User: The target is the DUF2185 domain-containing protein from Actinokineospora alba, and the binder is a 91-residue minibinder. Every structure and every change in binding discussed here comes from a computational model's predictions; none has been observed in an experiment.
Target sequence: MGAMKSKPKPSRKVYTTKPVVEGERVVWVCHDEDGDWQFFGETYVCEDDGRIIHLGHLLDQDESLRQVLHMPIGFAATRNDETSGWDIAPYEEDDDDEED
Starting binder sequence: NLYYYSSPFELELLSLEQIKKDIYKLTVKVNGKRYTMIARKEGKEFTPLAIDEEFLRILERQVEGEDYDVEEFISMIFRMAYKPFFKRYRR

Predicted starting complex, target first:
């Protein structure tokens, strides 16, 4: 019963932001329609704040992120702070990749 | 833990410019150095057309032992730069 889902490995490249790389808590995680993983903190960012790093870097900063790595494509996880649990739900994208 | 520290990787997305129909030029910074790549957008994916040779070697190392190859990694980098999500971050 039930196939096991493959979780991303710590070597997996993921998208995040400069504040998160510098230690800001992750409060939003997305496994998007392209199969990519995105990790955001609370701080508003500009387009040149984008970063691609190993997933393991984020896990070393915050082990609780492991709790959401089972999300299928099309789901996002949010929380208010690190003491809150994750609220996992499907999300809708406005556009795939043809915004302009 | 130790594997990603022995070969640290942080790529900064600096700019994405459409230089002609379906052709994009991406500028990034890795380890303090700027690199460029050019790719053709084909649906959701990007097919590389040109890349700095030094940068290609960096990316080739980063895919060793992974279940994707360097062309897939390049497409992922372009997808990340192209996503409208970068422009509309939630508070």
């Amino acid at each position: 019963m039930g196939a096991m889902k493959s979780k991303p490995k710590p070597s997996r490249k993921v998208y995040t932001t400069k504040p998160v790389v510098e230690g800001e808590r992750v409060v939003w995680v997305c496994h998007d329609e392209d199969g990519d993983w995105q990790f955001f903190g609370e701080t508003y960012v500009c387009e040149d704040d984008g970063r691609i790093i190993h997933l393991g870097h984020l896990l070393d900063q915050d082990e609780s992120l492991r709790q959401v790595l089972h999300m299928p494509i099309g789901f996002a996880a949010t929380r208010n702070d690190e003491t809150s649990g994750w609220d996992i739900a499907p999300y809708e994208e406005d556009d795939d990749d043809e915004e302009d | 833990n130790l594997y990603y520290y022995s070969s640290p990787f942080e790529l900064e997305l600096l700019s994405l410019e459409q230089i002609k129909k379906d052709i994009y030029k991406l500028t990034v910074k890795v380890n303090g150095k700027r690199y460029t790549m050019i790719a053709r957008k084909e649906g959701k994916e990007f097919t590389p057309l040109a890349i700095d040779e030094e940068f290609l070697r960096i990316l080739e190392r980063q895919v060793e032992g992974e279940d994707y190859d360097v062309e897939e990694f390049i497409s992922m980098i372009f997808r990340m730069a192209y996503k409208p999500f970068f422009k509309r971050y939630r508070r």
The first mutant carries Arg79 to Lys, in the binder's second helix. Is binding to the target preserved, improved, or reduced following this substitution?

Expert: Reduced, and by a large margin, in the prediction. Arg79 of the binder lies against the target's Asp34 and forms a salt bridge with the target's Asp36. Lys79 keeps only a faint touch on Asp34, the pose shifts, and the neighbouring binder residue Lys83 loses its own salt bridge with Asp36. Both side chains are positively charged, so charge alone is evidently not enough; arginine's larger, flatter head group probably suits this acidic patch better. The starting design remains the incumbent.

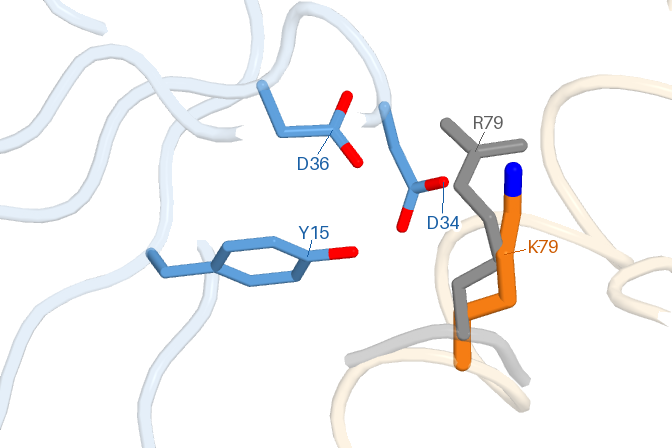
Arg79 to Lys beside target residues Tyr15, Asp34 and Asp36, with the old side chain in gray, the new one in orange and the target's residues in blue. Each close-up shows one of several predicted models, with close polar atoms joined by dashes; a bond that most other predictions lack is treated as absent in the text.

User: Next is Lys41 to Tyr, in the binder's third strand. True or false: this substitution strengthens binding to the target.

Expert: False; predicted binding is essentially unchanged. Neither Lys41 nor Tyr41 makes a lasting contact with the target. With no contact to lose and none gained, a neutral result is what one would expect, even though the swap replaces a positive charge with an aromatic ring. The starting design is still the incumbent.

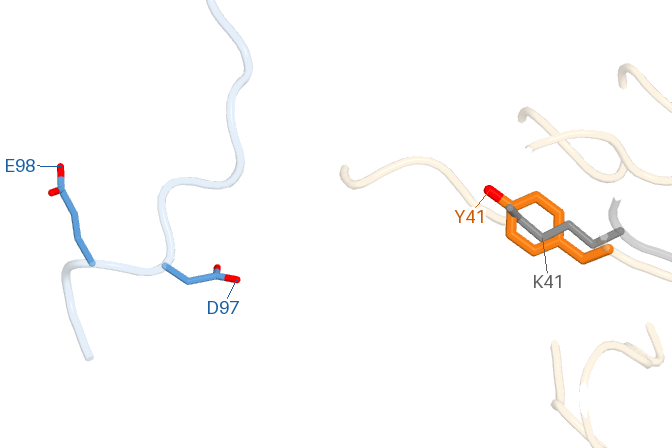
Lys41 to Tyr, shown with target residues Asp97 and Glu98.

User: Back in the second helix, take Met80 to Phe. If it went into the binder, would the complex with the target be more or less stable?

Expert: More stable, according to the model. Met80 rests on the target's Tyr15, Asp36 and Ile52. Phe80 keeps Tyr15 and Ile52, gives up Asp36, and adds Gly50 and Arg51. The pose shifts, and around it the binder's Met76 gains contact with Tyr15 and a backbone hydrogen bond to it, while Leu13 loses its contact with Tyr15 and Tyr68 its hydrogen bond to the target's Lys13. A likely reason for the gain is that the aromatic ring covers more of this largely nonpolar surface. Phe80 is carried forward in the new incumbent.

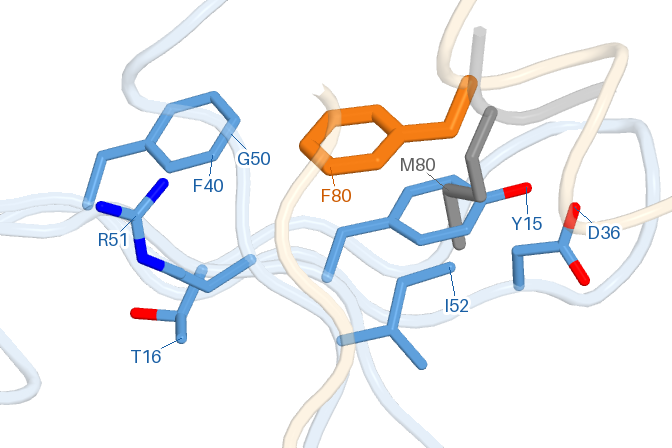
Met80 to Phe among target residues Tyr15, Thr16, Asp36, Phe40, Gly50, Arg51 and Ile52.

User: On that incumbent, a mutant combines two loop substitutions, Tyr5 to Pro and Arg88 to Gly. Is complex formation with the target favoured or disfavoured by the pair?

Expert: Disfavoured, in the prediction. Tyr5 of the binder sits against the target's His54, Gly56 and His57, and Pro5 holds none of them. Arg88 has no lasting contact to begin with, and Gly88 only grazes the target's Trp28. The pose shifts too. Losing the tyrosine's broad aromatic surface is the likelier cause, but the two changes came together, so the blame can't be assigned firmly. The incumbent stays.

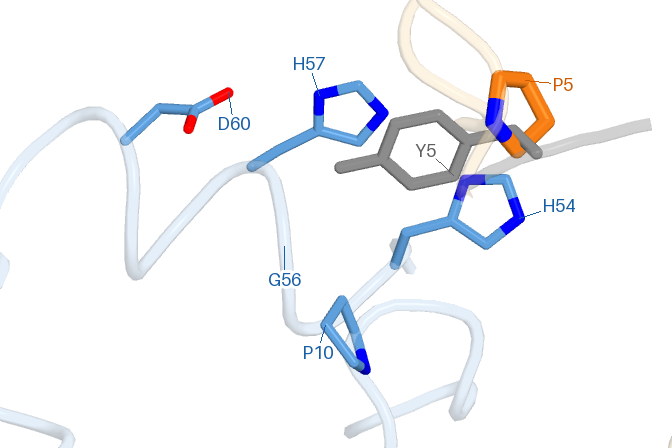
Tyr5 to Pro, with target residues Pro10, His54, Gly56, His57 and Asp60.

User: Now Phe73 to Gln, in the binder's second helix. What does this substitution do to binding?

Expert: It is predicted to weaken binding. Phe73 lies on the target's Lys13. Gln73 stays there and even adds a hydrogen bond to it, yet the surroundings suffer: the binder's Gln62 loses its backbone hydrogen bond to Lys13, Tyr4 leaves the target's Pro10, and Leu13 leaves Gly50. One new hydrogen bond apparently doesn't repay the loss of a nonpolar ring and these neighbouring contacts. Phe73 stays in the incumbent.

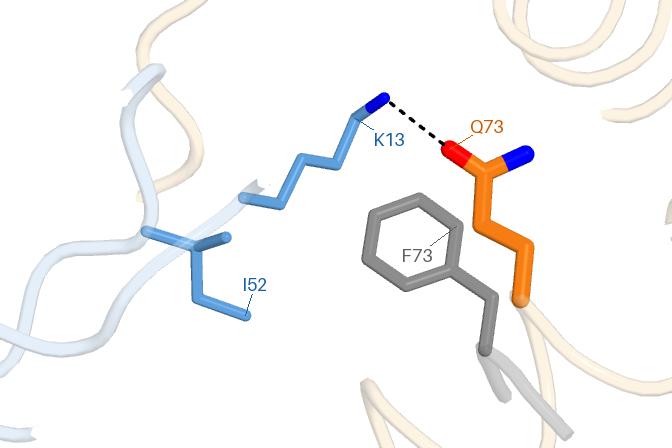
Phe73 to Gln, with target residues Lys13 and Ile52.

User: The next mutant pairs Leu11 to Lys, in the binder's first strand, with Lys87 to Asp, in the second helix. Does the pair make the binder–target association less stable?

Expert: Yes, the association becomes much less stable in the prediction. Leu11 pairs with the target's Ile52 through backbone hydrogen bonding and also rests its side chain there. Lys87 has no lasting contact. With both changes, the model can't place the binder reliably, so there are no new contacts to interpret. A charged side chain facing a greasy isoleucine is a plausible cause, though the pair isn't separated. The incumbent is unchanged.

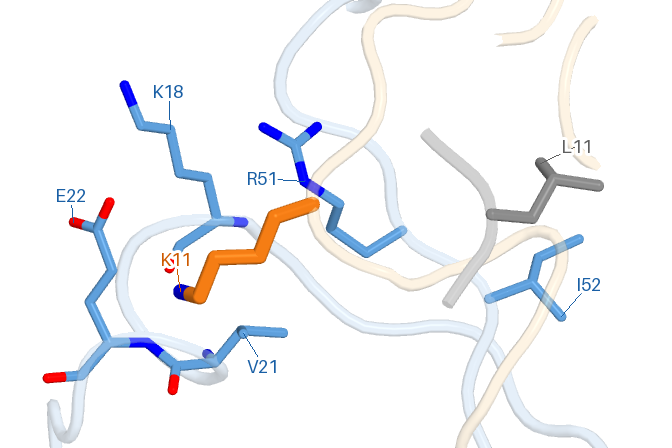
Leu11 to Lys, with the variant laid onto the earlier design's pose near target residues Lys18, Val21, Glu22, Arg51 and Ile52.

User: Another double mutant has Lys44 to His, in a loop, and Arg79 to Lys, this time alongside Phe80. Is binding preserved, improved, or reduced?

Expert: Reduced, again by a large margin in the prediction. Lys44 only grazes the target's Asp34 and Glu93, and His44 has no lasting contact. At position 79, the salt bridge with the target's Asp36 disappears once more, leaving a weak touch on Asp34. Arg79 to Lys was costly by itself in the starting design, so it probably accounts for much of the damage; what His44 adds can't be told. Neither change is kept.

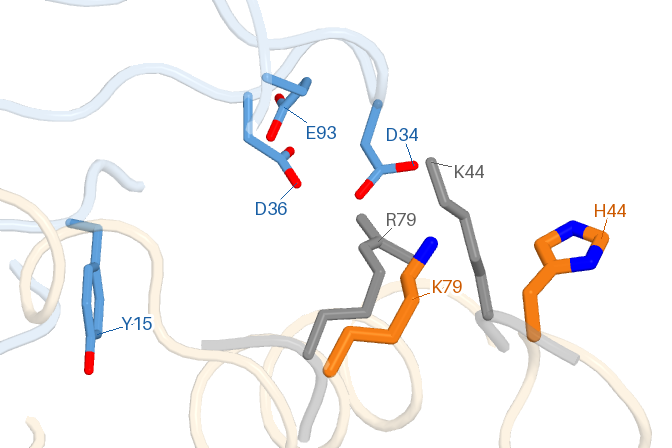
Arg79 to Lys and Lys44 to His, with target residues Tyr15, Asp34, Asp36 and Glu93.

User: Phe73 comes up again, now as Phe73 to Tyr. True or false: this substitution strengthens binding to the target.

Expert: False; predicted binding gets much weaker. Tyr73 still lies on the target's Lys13, but the pose shifts. The binder's Gln62 loses hydrogen bonds to Lys13 and His54, and Glu66 loses one to the target's Ser11. Some contacts appear elsewhere, including Phe9 on His54, without making up for this. Since the ring is retained, the added polar hydroxyl is the likely problem, which agrees with the poor showing of glutamine here. Phe73 stays.

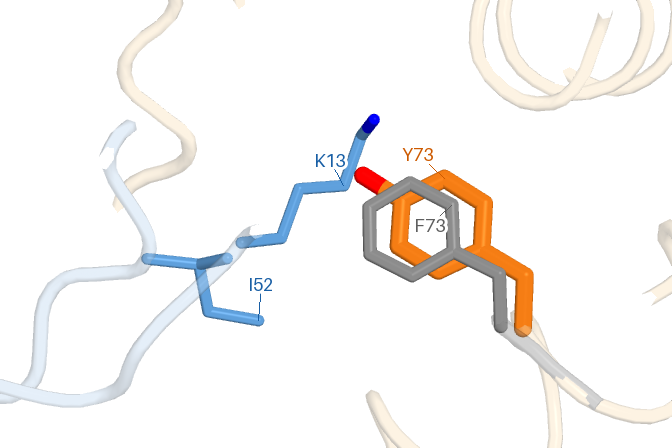
Phe73 to Tyr, with target residues Lys13 and Ile52.

User: Two loop positions change together next: Glu10 to Ile and Lys44 to Arg. With both in the binder, would the complex be more or less stable?

Expert: More stable, the model predicts. Glu10 has a salt bridge with the target's Arg51 and touches Ile53; Ile10 gives up the salt bridge but keeps Ile53. Lys44 only grazes Asp34 and Glu93, whereas Arg44 forms salt bridges with the target's Glu33 and Asp34. A greasy side chain beside Ile53 and a positive one beside acids both make chemical sense, but the gain belongs to the pair. Ile10 and Arg44 join Phe80 in the new incumbent.

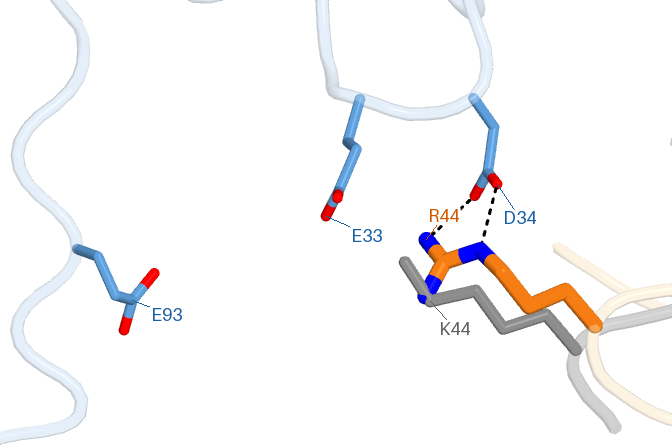
Lys44 to Arg, with target residues Glu33, Asp34 and Glu93.

User: On this incumbent, a mutant reverts Ile10 to Glu and also carries Phe80 to Thr. Is complex formation favoured or disfavoured?

Expert: Disfavoured, by prediction. Glu10 regains its salt bridge with the target's Arg51 and still touches Ile53. Thr80 keeps Tyr15 and Ile52 but loses Gly50 and Arg51, and the binder's Met76 loses its contact with Tyr15 and its backbone hydrogen bond there. Threonine's small side chain probably covers too little surface, though the reversion at position 10 may contribute. The incumbent keeps Ile10 and Phe80.

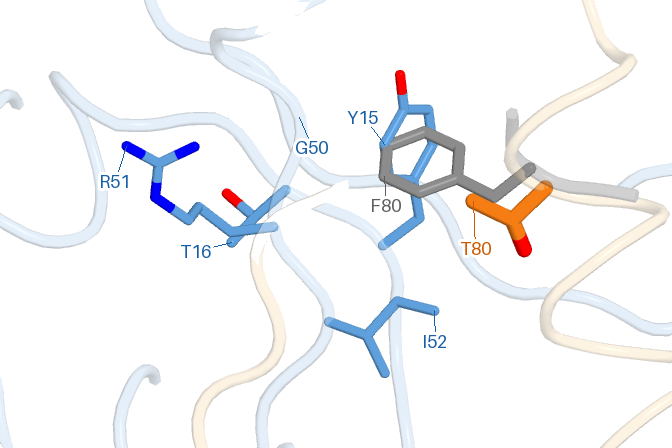
Phe80 to Thr, with target residues Tyr15, Thr16, Gly50, Arg51 and Ile52.

User: One turn back along the helix is Met76. What does Met76 to Ile do to binding?

Expert: It weakens binding in the prediction. Met76 lies on the target's Lys13 and Tyr15, with a backbone hydrogen bond to Tyr15. Ile76 has no lasting contact, the pose shifts, and Phe80 loses Gly50 and Arg51. The binder's Leu13 gains Tyr15 and Ile52, but that isn't enough. Isoleucine is nonpolar too, so its shorter reach is the likely difference. Met76 stays.

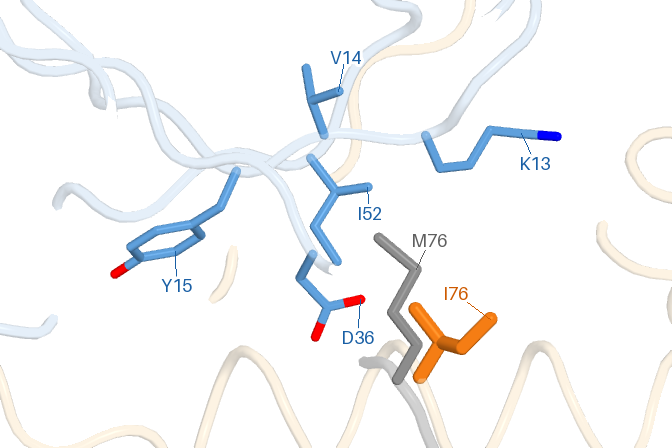
Met76 to Ile, with target residues Lys13, Val14, Tyr15, Asp36 and Ile52.

User: Further along the same helix, consider Pro84 to Leu. Does it make the binder–target association less stable?

Expert: No, the association is predicted to become more stable. Pro84 has no lasting contact, while Leu84 rests on the target's Glu47 and Gly50. The pose shifts, the binder's Leu13 gains Ile52, and Tyr89 gains a hydrogen bond to the target's Gln38 while leaving Tyr44. One drawback is that the binder's Glu45 now sits near the like-charged Asp34. Leucine's longer nonpolar side chain probably fills space that proline left open. Leu84 enters the new incumbent.

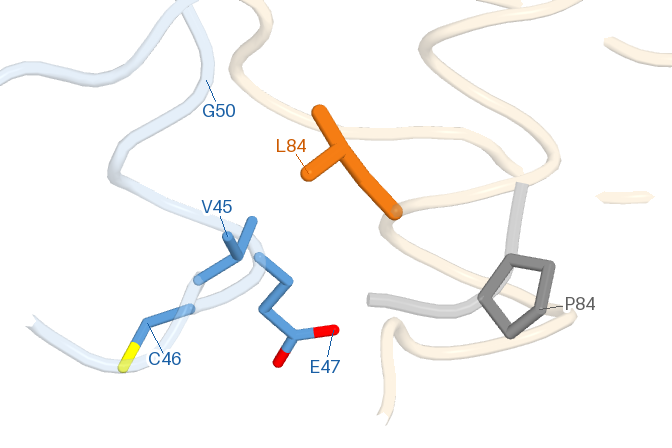
Pro84 to Leu, with the old binder laid onto the new pose near target residues Val45, Cys46, Glu47 and Gly50.

User: The next mutant has Phe9 to Trp, in a loop, and Leu11 to Asp, in the first strand. Is binding preserved, improved, or reduced?

Expert: Reduced, the model predicts. Trp9 keeps the target's Lys13, loses His54, and takes up backbone pairing with Ile52. Asp11 loses both the pairing and the side-chain contact with Ile52, keeping a backbone hydrogen bond to Arg51. Nearby, Ile10 leaves Ile53 and Leu13 loses its backbone pairing with Gly50. As with lysine, a charge in place of Leu11 suits Ile52 poorly, a likely but not isolated cause. The incumbent holds.

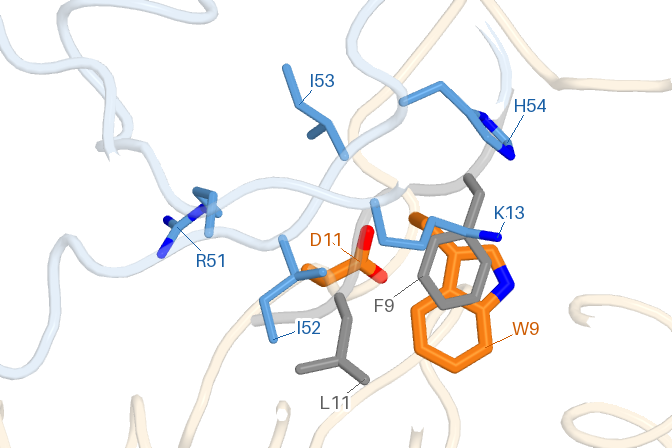
Phe9 to Trp and Leu11 to Asp, with target residues Lys13, Arg51, Ile52, Ile53 and His54.

User: Now two loop substitutions, Arg44 to Glu and Tyr68 to Met. True or false: together they strengthen binding to the target.

Expert: False; predicted binding is essentially unchanged. Arg44 touches the target's Glu33 and has a salt bridge with Asp34, while Glu44 puts a negative charge near Asp34. Tyr68 only grazes Arg12 and Lys13, and Met68 grazes Arg12. Gln62 also loses a hydrogen bond to Lys13. On charge alone one would expect a loss, and the contacts don't explain why none appears. The incumbent stays as it is.

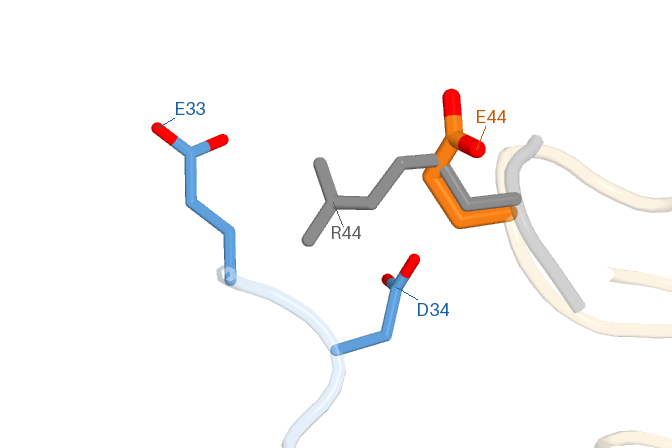
Arg44 to Glu, with target residues Glu33 and Asp34.

User: Position 80 returns with Phe80 to Met, now in the company of Leu84. Would the complex be more or less stable?

Expert: Less stable, by a large margin in the prediction. Phe80 touches the target's Tyr15, Phe40, Gly50, Arg51 and Ile52; Met80 keeps only Tyr15 and Ile52. The binder's Leu84 also loses Gly50, and a regained salt bridge between Lys83 and Asp36 doesn't compensate. The aromatic ring's wider coverage again seems to matter. Phe80 stays.

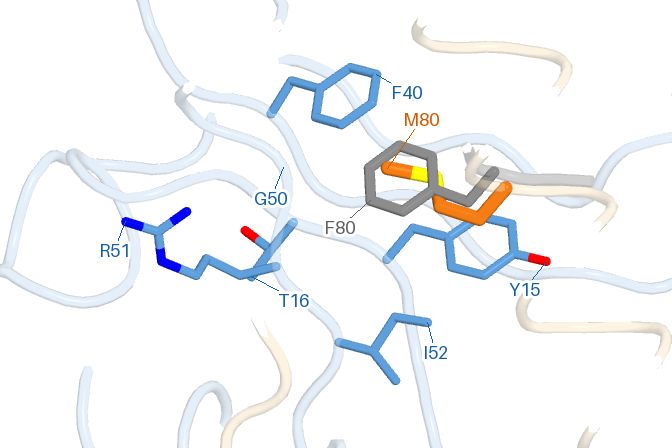
Phe80 to Met, with target residues Tyr15, Thr16, Phe40, Gly50, Arg51 and Ile52.

User: A further pair is Arg44 to Leu and, in the second helix, Ile77 to Leu. Is complex formation favoured or disfavoured?

Expert: Disfavoured, in the prediction. Leu44 loses the salt bridge with the target's Asp34 and only grazes Asp34 and Glu98. Leu77 still rests on Ile52, as Ile77 does. A nonpolar side chain among acids is a poor chemical match, but Glu44 did no clear harm in its own pair, so the contacts leave the cause open. Neither change is kept.

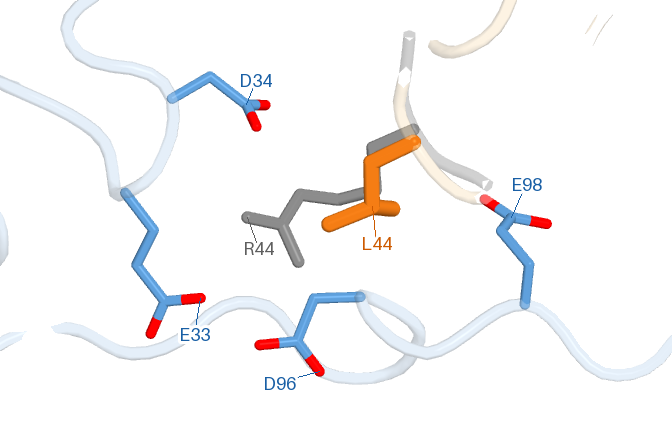
Arg44 to Leu, with target residues Glu33, Asp34, Asp96 and Glu98.

User: Then Tyr3 to Trp and Arg44 to Lys, both in loops. What do they do to binding?

Expert: Nothing notable; predicted binding holds steady. Neither Tyr3 nor Trp3 has a lasting contact. Lys44 loses the salt bridge with the target's Asp34 but has one with Glu33, so a positive charge still meets an acid, which may be why little changes. The incumbent is kept.

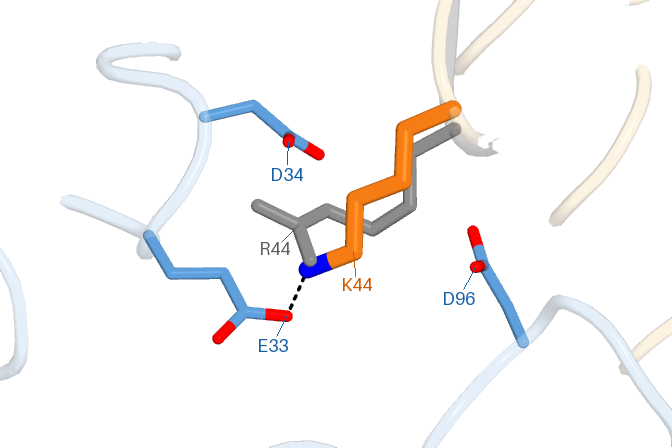
Arg44 to Lys, with target residues Glu33, Asp34 and Asp96.

User: Which design stands at the end?

Expert: The incumbent carrying Glu10 to Ile, Lys44 to Arg, Met80 to Phe and Pro84 to Leu. It is predicted to bind far better than the starting design, and the model is confident of its interface.
Final binder sequence: NLYYYSSPFILELLSLEQIKKDIYKLTVKVNGKRYTMIARKEGREFTPLAIDEEFLRILERQVEGEDYDVEEFISMIFRFAYKLFFKRYRR

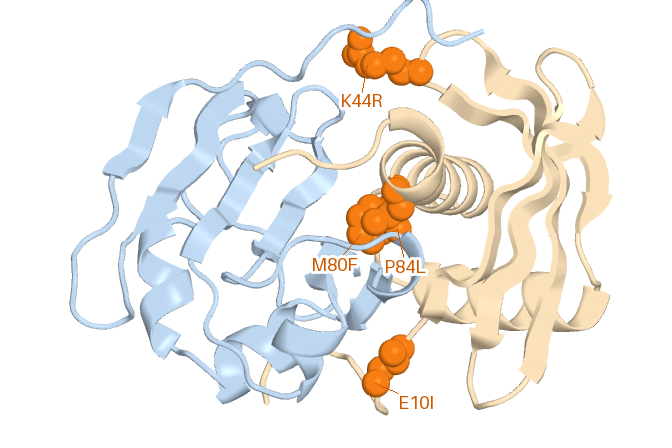
The whole final complex, with the target in pale blue, the binder in pale orange, and the side chains that differ from the start as orange spheres.

User: So what does this target want from a binder?

Expert: The predictions favour a largely nonpolar helix face against the target's Lys13, Tyr15 and the stretch from Gly50 to Ile52. Position 80 needs a broad aromatic: phenylalanine beats methionine in two backgrounds, and threonine fared poorly in a pair. Position 73 wants phenylalanine without added polarity, position 76 the reach of methionine, and position 84 leucine rather than proline.

Beside the target's acidic patch, Arg79 is the clearest requirement, since even lysine is predicted to cost a great deal. Position 44 is more forgiving: lysine and glutamate were each neutral in pairs, so its salt bridges look helpful at most.

Along the binder's first strand, a nonpolar Leu11 facing Ile52 is favoured, and charges there are best avoided, though both tests included a second change. Ile10 and Tyr5 also look worth keeping, with the same caution. Positions without contact, such as 41, offer little to gain or lose. Above all, a new hydrogen bond or salt bridge is a poor bargain if it costs nonpolar coverage or disturbs neighbouring contacts.